# A minibinder against a Bacillota DNA methylase

The target is a DNA methylase from Bacillota, and the sequence used here may represent a single domain of it.

Target sequence: MLKYYPQTIKEYEERIAGYENDVAFAEQHKPQGEDKFCPMTLKGVTYTEKADAGEMLLAICKDYPMSAATEIGSYRGFRIEIYYDTVNAHYCMNLCGKAKHKVDLGSDALGNLTRIENELSKLPARLEAAKTKKAETIAQLETAKEEIKKPFAFEDELKEKTERLNALNIELNLNEKDTSVMDTESEQTEEQPERKCASRER

Starting binder, 72 residues: SNDESREDLVDEMPSLMLKLETLLLGEEDEEFDNLAKSARIVKDNPNFPKKRIRKLIRDIRKYIKEVKRRKQ

Folding the sequences together gives this model.
């Protein structure tokens, strides 16, 4: 039973729904002007200047205890959470809409704002990639359903033909198959559907 | 490839696991279950190190090759 396919499709469906919502959020509040900055709210204060928001964000990180993700404000409709990533040794921000969008923070105030905008700019492409992955997975499932049927449909006939071939090989004193034909699939995905069933062969 | 996003690496695993499940004809397999469990841990941990994700991807590909060899 192909259990992993339906689970994967469901996960892509959930991702698509979240990203559709969050792309719409980002479009409602587009950054404008030369700075390409929307007002950012941090700790109850709304910053209209990019440099001021960036410096406040650094200050919050310096003062932030190493604990669970903490809500500190909002930007372009997204709720802002901050936490320290002990594995990678830096602060992280989550931009929270329907889904969470992680931004790794550094020590440069304006650089962090650039990172935030770059993450939000990727959302439309990520939505389309998720749609493509879902469609590919559905098509793969249909192909896989046919692939797992082939061994059952041919099992008795294959056994009978294999026995006849073995008997003929003994009678004719032939070498078994030419083993000098190496498997050259290392650079190309193998897609020959009549290969023997892996679970039957083990 | 240093610039491969964590998200891109994580998204590579489902297609490999699906190919592996198909090669195993959807039958129970201990190594498949171990690899699937590891893949789940990676998906559930947004900070899982890229180096270890790359190792898991290599392990899945290695087992795919092993299962293909069994079929010959």
């Amino acid at each position: 039973m192909l259990k992993y396919y339906p689970q994967t499709i469901k996960e892509y469906e959930e991702r698509i729904a979240g990203y559709e919502n969050d792309v719409a959020f980002a479009e409602q509040h587009k950054p404008q002007g030369e700075d390409k900055f929307c007002p950012m709210t941090l700790k109850g204060v709304t910053y209209t200047e990019k440099a001021d928001a960036g410096e406040m964000l650094l200050a919050i990180c310096k003062d932030y205890p190493m604990s669970a993700a903490t809500e500190i404000g909002s930007y372009r409709g997204f709720r802002i959470e901050i936490y320290y990533d002990t594995v990678n040794a830096h602060y992280c921000m989550n931009l929270c809409g329907k889904a969470k969008h992680k931004v790794d923070l550094g020590s440069d105030a304006l650089g962090n704002l650039t990172r935030i905008e770059n993450e939000l700019s990727k959302l439309p492409a990520r939505l389309e990639a998720a749609k493509t992955k879902k469609a590919e997975t559905i098509a793969q499932l249909e192909t896989a359903k046919e692939e797992i049927k082939k061994p059952f449909a041919f099992e008795d006939e294959l056994k009978e033909k294999t026995e006849r071939l073995n008997a003929l090989n003994i009678e004719l004193n032939l070498n078994e198959k030419d083993t000098s034909v190496m498997d050259t699939e290392s650079e190309q995905t193998e897609e020959q559907p009549e290969r023997k069933c892996a679970s039957r062969e083990r | 490839s240093n610039d491969e996003s964590r998200e891109d690496l994580v998204d590579e695993m489902p297609s490999l696991m699906l190919k592996l499940e198909t090669l195993l004809l959807g039958e129970e397999d201990e190594e498949f279950d171990n690899l699937a469990k590891s893949a789940r841990i990676v998906k559930d941990n947004p900070n899982f190190p890229k180096k270890r994700i790359r190792k898991l991807i290599r392990d899945i590909r290695k087992y795919i090759k092993e299962v293909k060899r069994r079929k010959q």

The site centered on the target's N-terminus and the helical stretch from Lys3 to Tyr19. It extended to a helical face running from Arg126 to Ile148 and to a patch of strands and loops around Tyr83, Asp85 and Lys102. The binder addressed it with its first two helices and the loops following them.

All structures and binding effects described here were computed, and none was tested experimentally. Each candidate was made from the best design so far, called the parent, and compared with it. Mutations always refer to the binder.

## The target's N-terminus and the binder's periphery

Glu21Asp lowered predicted affinity. In helix 1, Glu21 lay against target Leu2 and Tyr4 and hydrogen-bonded to the backbone of Lys3 and Tyr4. Aspartate kept these contacts, so they did not explain the decline, although its shorter reach may have made the geometry less comfortable. Glu21 was retained.

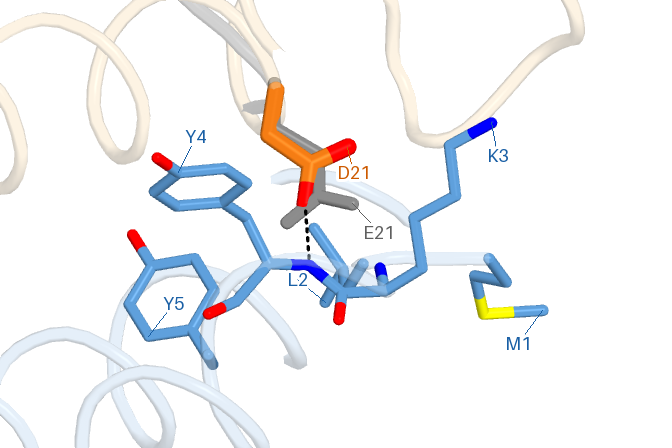
Glu21Asp beside target Met1 through Tyr5, with the old side chain in gray, the new one in orange and target residues in blue. Each close-up shows one of several predicted models, with close polar atoms joined by dashes; the text goes by what most predictions agree on, which may be fewer bonds.

Lys71Leu left predicted binding essentially unchanged. This helix 3 lysine only grazed target Glu201, and leucine found no lasting partner. The charge apparently contributed little, and the parent was kept.

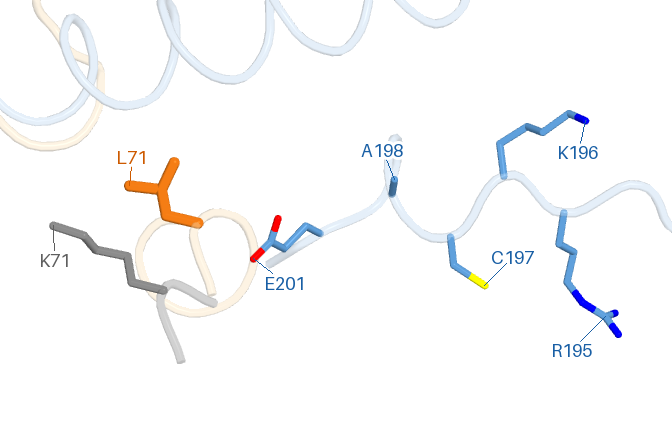
Lys71Leu with target Arg195 through Ala198 and Glu201.

Arg70Tyr was predicted to be tolerated, without benefit. The arginine, also in helix 3, brushed target Arg202, whereas tyrosine made no persistent contact. This end of the binder seemed peripheral to the interface, and the mutation was not adopted.

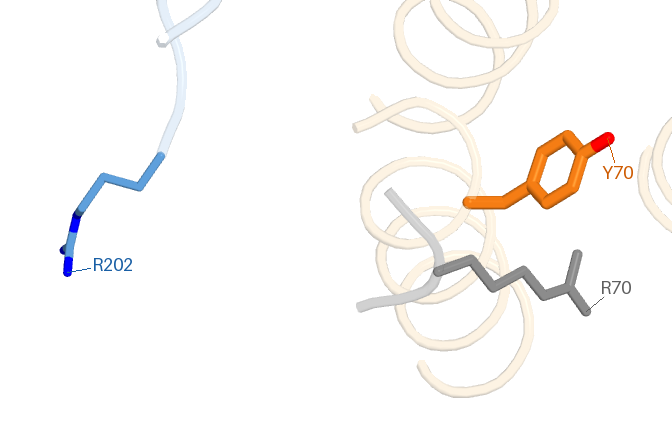
Arg70Tyr near target Arg202.

Asp29Gln was strongly disfavored by the calculation. Asp29 sat in the loop after helix 1 without a regular target partner, yet the candidate could not be placed reliably on the target. Contacts offered no explanation; the aspartate may have supported the loop's shape or the overall charge balance. It stayed.

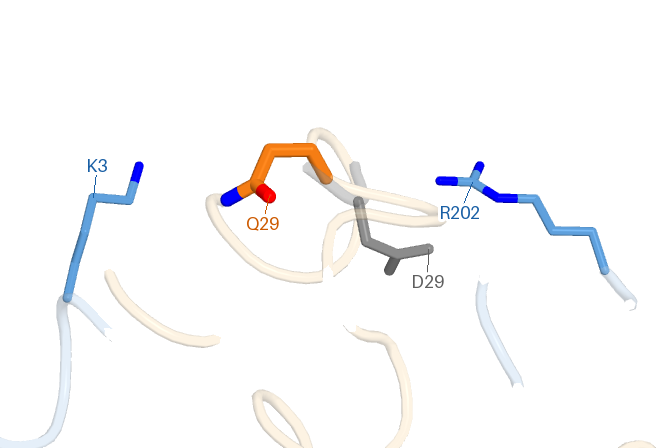
Asp29Gln laid onto the parent's pose, with target Lys3 and Arg202.

## The basic patches

Asp11Phe + Arg70Lys was predicted to weaken binding greatly. Asp11 in helix 1 had formed a salt bridge with target Arg15. Phenylalanine instead nestled among target Tyr12, Arg15, Ala129, Ala130 and Lys133, while Lys70 lost the faint contact with target Arg202.

The binder shifted, gaining links from Ser5 to target Arg126 and from Glu7 to target Arg15, but pulling Thr22 and Leu25 away from target Ala144, Ile148 and Pro151. Given the earlier tolerance at position 70, a bulky, uncharged ring between basic residues was the likelier cause, though it was not tested alone. Both mutations were dropped.

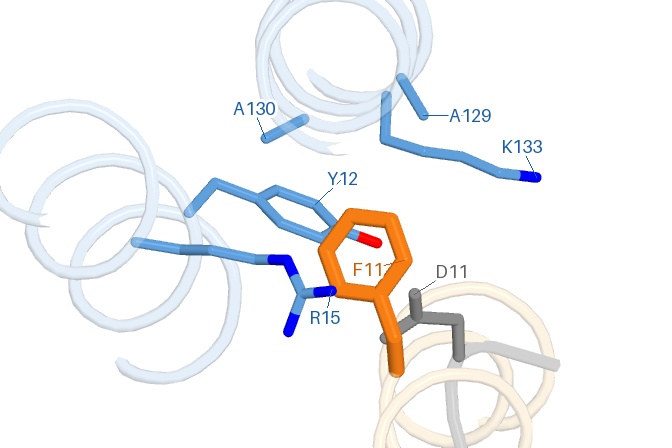
Asp11Phe among target Tyr12, Arg15, Ala129, Ala130 and Lys133.

With Ser15Asp + Asn47Asp, predicted affinity rose. Ser15 in helix 1 had lacked a steady partner, and aspartate there formed a salt bridge with target Lys133. In the loop after helix 2, Asp47 kept the asparagine's hydrogen bond to target Tyr83 and turned its hydrogen bond to Lys102 into a salt bridge, despite lying near the like-charged target Asp85. Pairing acids with lysines plausibly outweighed that repulsion, but the two contributions could not be separated. This candidate became the parent.

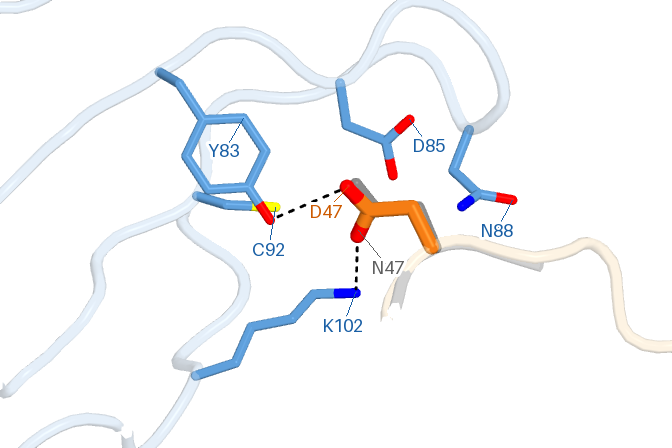
Asn47Asp with target Tyr83, Asp85, Asn88, Cys92 and Lys102.

## The loop after helix 1 and the face of helix 2

Glu27Asp was predicted to be highly damaging. Glu27 had only skimmed target Met1, yet shortening it left the model without a dependable binding arrangement. So marginal a contact could not account for this, and since the charge was conserved, altered loop geometry was one possibility. The parent stood.

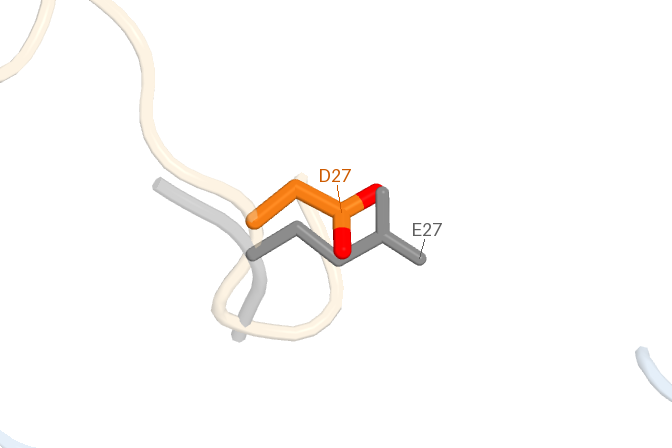
Asp27 and the original glutamate in Glu27Asp, laid onto the parent's pose, with no target residue near enough to draw.

Leu25Gly + Arg40Gln was favored by the calculation. Leu25, just after helix 1, had rested on target Ile148 and Pro151, while glycine retained only a light touch on Ile148. In helix 2, Arg40's salt bridge with target Glu11 gave way to a hydrogen bond between Gln40 and target Gln7.

Lost packing and a lost salt bridge did not readily explain a gain. Glycine may have eased the turn, or glutamine may have suited its polar surroundings better. Neither was tested separately, and both were carried forward.

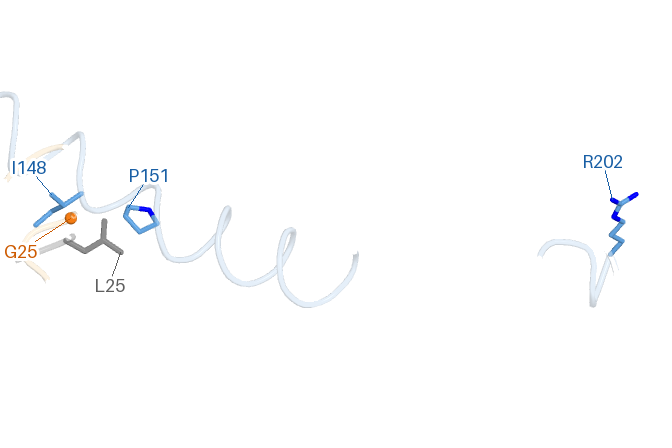
Leu25Gly near target Ile148, Pro151 and Arg202.

Asp33Glu made no appreciable difference to predicted affinity. Neither acid at this helix 2 position engaged the target consistently, so the extra length apparently gained nothing. Asp33 was kept.

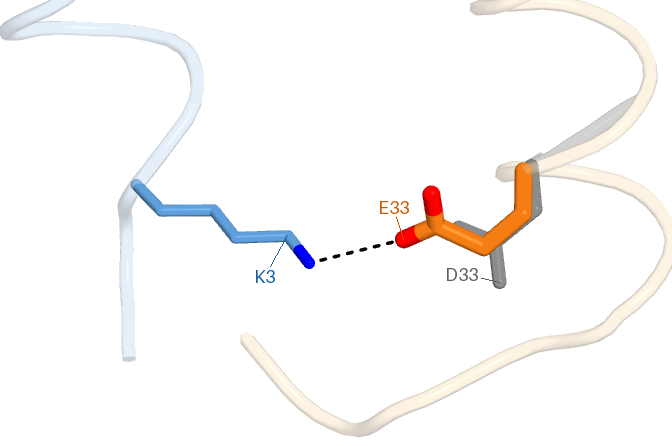
Asp33Glu near target Lys3.

## Helix 1 along the target's N-terminal helix

Predicted affinity fell sharply with Glu21Ile. In this parent, Glu21 hydrogen-bonded to the backbone of target Lys3, Tyr4 and Tyr5. Isoleucine, whose side chain cannot make such bonds, leaned on target Met1 and Tyr5 instead. As the binder moved, Leu18 lost target Tyr4 and Thr8, and Glu7 traded target Arg126 for Arg15 and Tyr19. Together with the aspartate result, this suggested that the exposed backbone needed an acceptor with glutamate's reach. The mutation was discarded.

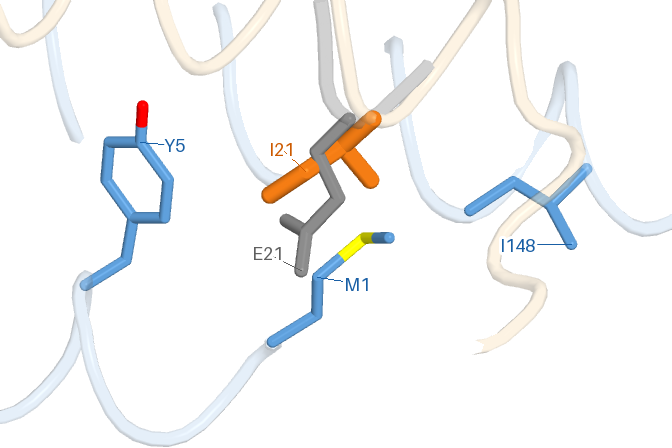
Glu21Ile with target Met1, Tyr5 and Ile148, the parent laid onto the new pose.

Pro14Asp was predicted to strengthen binding. The helix 1 proline had made only glancing contact with target Tyr4, Thr8 and Tyr12. Aspartate settled against Tyr4 and hydrogen-bonded to it, although it also approached the acidic target Glu11. Binder Glu7 gained a salt bridge with target Arg15 and a hydrogen bond to Tyr19. The new bonds probably helped, and removing a proline may also have regularized the helix. This became the new parent.

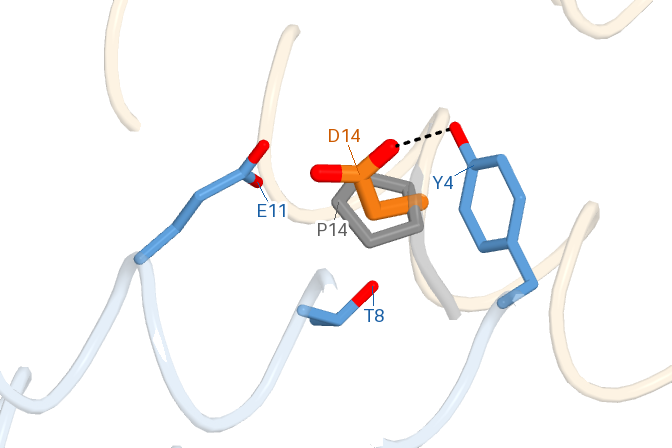
Pro14Asp with target Tyr4, Thr8 and Glu11, the parent laid onto the new pose.

The calculation heavily disfavored Asp11Glu + Gly26Asp. Binder Asp11 had hydrogen-bonded to target Tyr12 and paired with Arg15, whereas glutamate paired with Lys133 instead. Loop residue Gly26 had formed a backbone-to-backbone hydrogen bond with target Met1, and Asp26 still bonded to that backbone.

The binder shifted, bringing Ala36 onto target Tyr4 and Gln40 to target Glu11, while Glu7 lost target Arg15 and Tyr19. As with phenylalanine, replacing Asp11 broke its salt bridge, but the loss of glycine's flexibility could also have mattered. Neither mutation was kept.

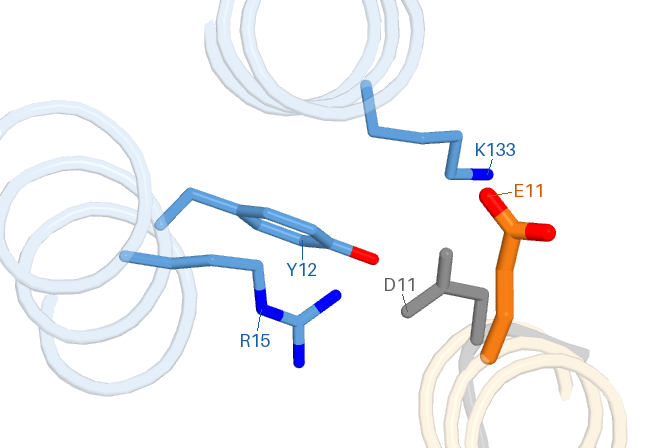
Asp11Glu with target Tyr12, Arg15 and Lys133.

Asn2Thr + Glu21Ile was expected to hurt binding badly. Position 2, in the binder's N-terminal tail, had no stable target contact before or after. Ile21 touched target Met1, Tyr4 and Tyr5 but again gave up the backbone hydrogen bonds. The displaced binder gained contacts with target Met1 through Leu24 and Phe32, yet lost those of Gly26 with Met1, Leu18 with Thr8 and Thr22 with Ala144. The earlier isoleucine result pointed to position 21 as the main cause, and the parent remained.

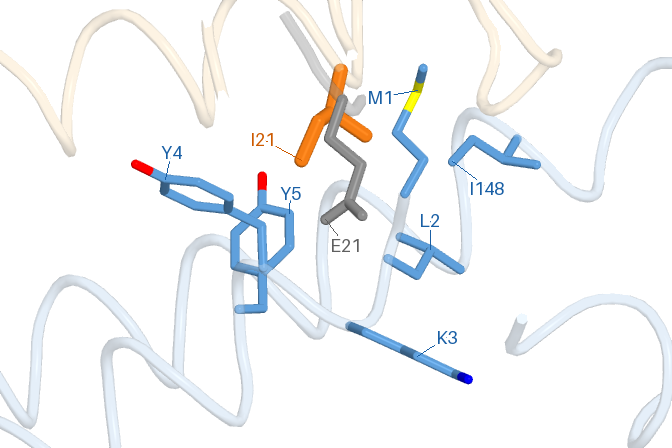
Glu21Ile beside target Met1 through Tyr5 and Ile148.

Glu7Ile + Met17Val brought a steep fall in predicted affinity. In helix 1, Glu7's polar bonds to target Arg15 and Tyr19 were replaced by nonpolar contact with target Glu11, Tyr12 and Arg15. The shorter Val17 no longer reached target Tyr4, which methionine had covered, and the binder adopted a different pose. Either loss could have been responsible, and both β-branched residues suit helices less well. The pair was rejected.

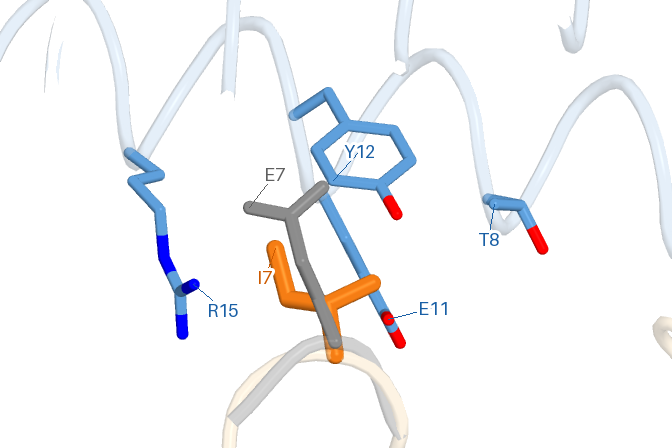
Glu7Ile with target Thr8, Glu11, Tyr12 and Arg15, the parent laid onto the new pose.

Glu7Asp + Arg52Gln was predicted to be severely damaging. No trustworthy placement emerged, so new contacts could not be assessed. Arg52 in helix 3 had not engaged the target steadily, while Glu7 had spanned target Arg15 and Tyr19. Aspartate may have been too short for that role, although a structural effect at position 52 remained possible. The parent was unchanged.

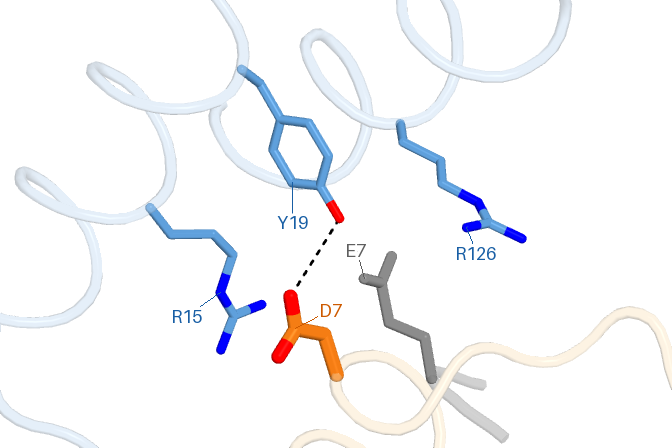
Glu7Asp with target Arg15, Tyr19 and Arg126.

## The resulting complex

The best design carried Pro14Asp + Ser15Asp + Leu25Gly + Arg40Gln + Asn47Asp. Its interface was modeled with confidence, and it was strongly favored over the start by the calculation.

Final binder: SNDESREDLVDEMDDLMLKLETLLGGEEDEEFDNLAKSAQIVKDNPDFPKKRIRKLIRDIRKYIKEVKRRKQ

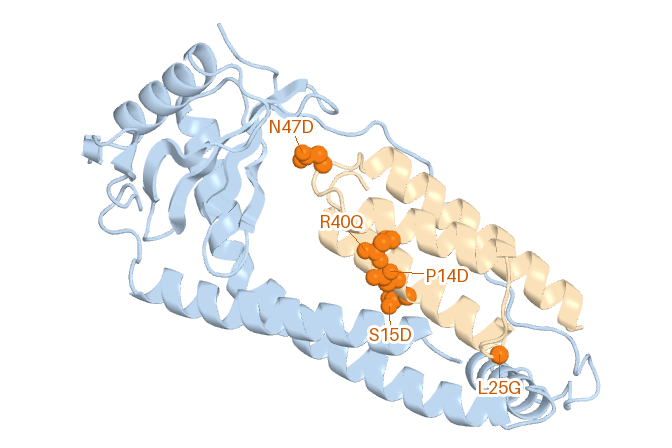
The final complex, with the target in pale blue, the binder in pale orange and side chains that differ from the start as orange spheres.

## What the target wants from a binder

The predictions favored an acidic helix 1 with side chains of particular lengths: Glu21 for the target's N-terminal backbone, Glu7 for target Arg15 and Tyr19, Asp11 for Arg15 and Tyr12, and Asp14 for Tyr4. Asp15 and Asp47, favored as a pair, met target Lys133 and Lys102. Gly25 and Gln40 were likewise favored together.

Binder Met17, Leu18 and Phe32 supplied nonpolar cover for target Tyr4. Thr22 hydrogen-bonded to target Tyr5, Gly26 to Met1 and Lys43 to Tyr4, with Lys43 also pairing with target Glu11. Binder Pro46 and Pro49 met target Lys102 and Val87. Most of these supporting positions were never varied.

The calculations argued against hydrophobic replacements or length changes at binder positions 7, 11 and 21, though only position 21 was tested alone. They also favored leaving Glu27 and Asp29 intact despite their sparse contacts. The substitutions tried singly at positions 33, 70 and 71 offered no predicted gain.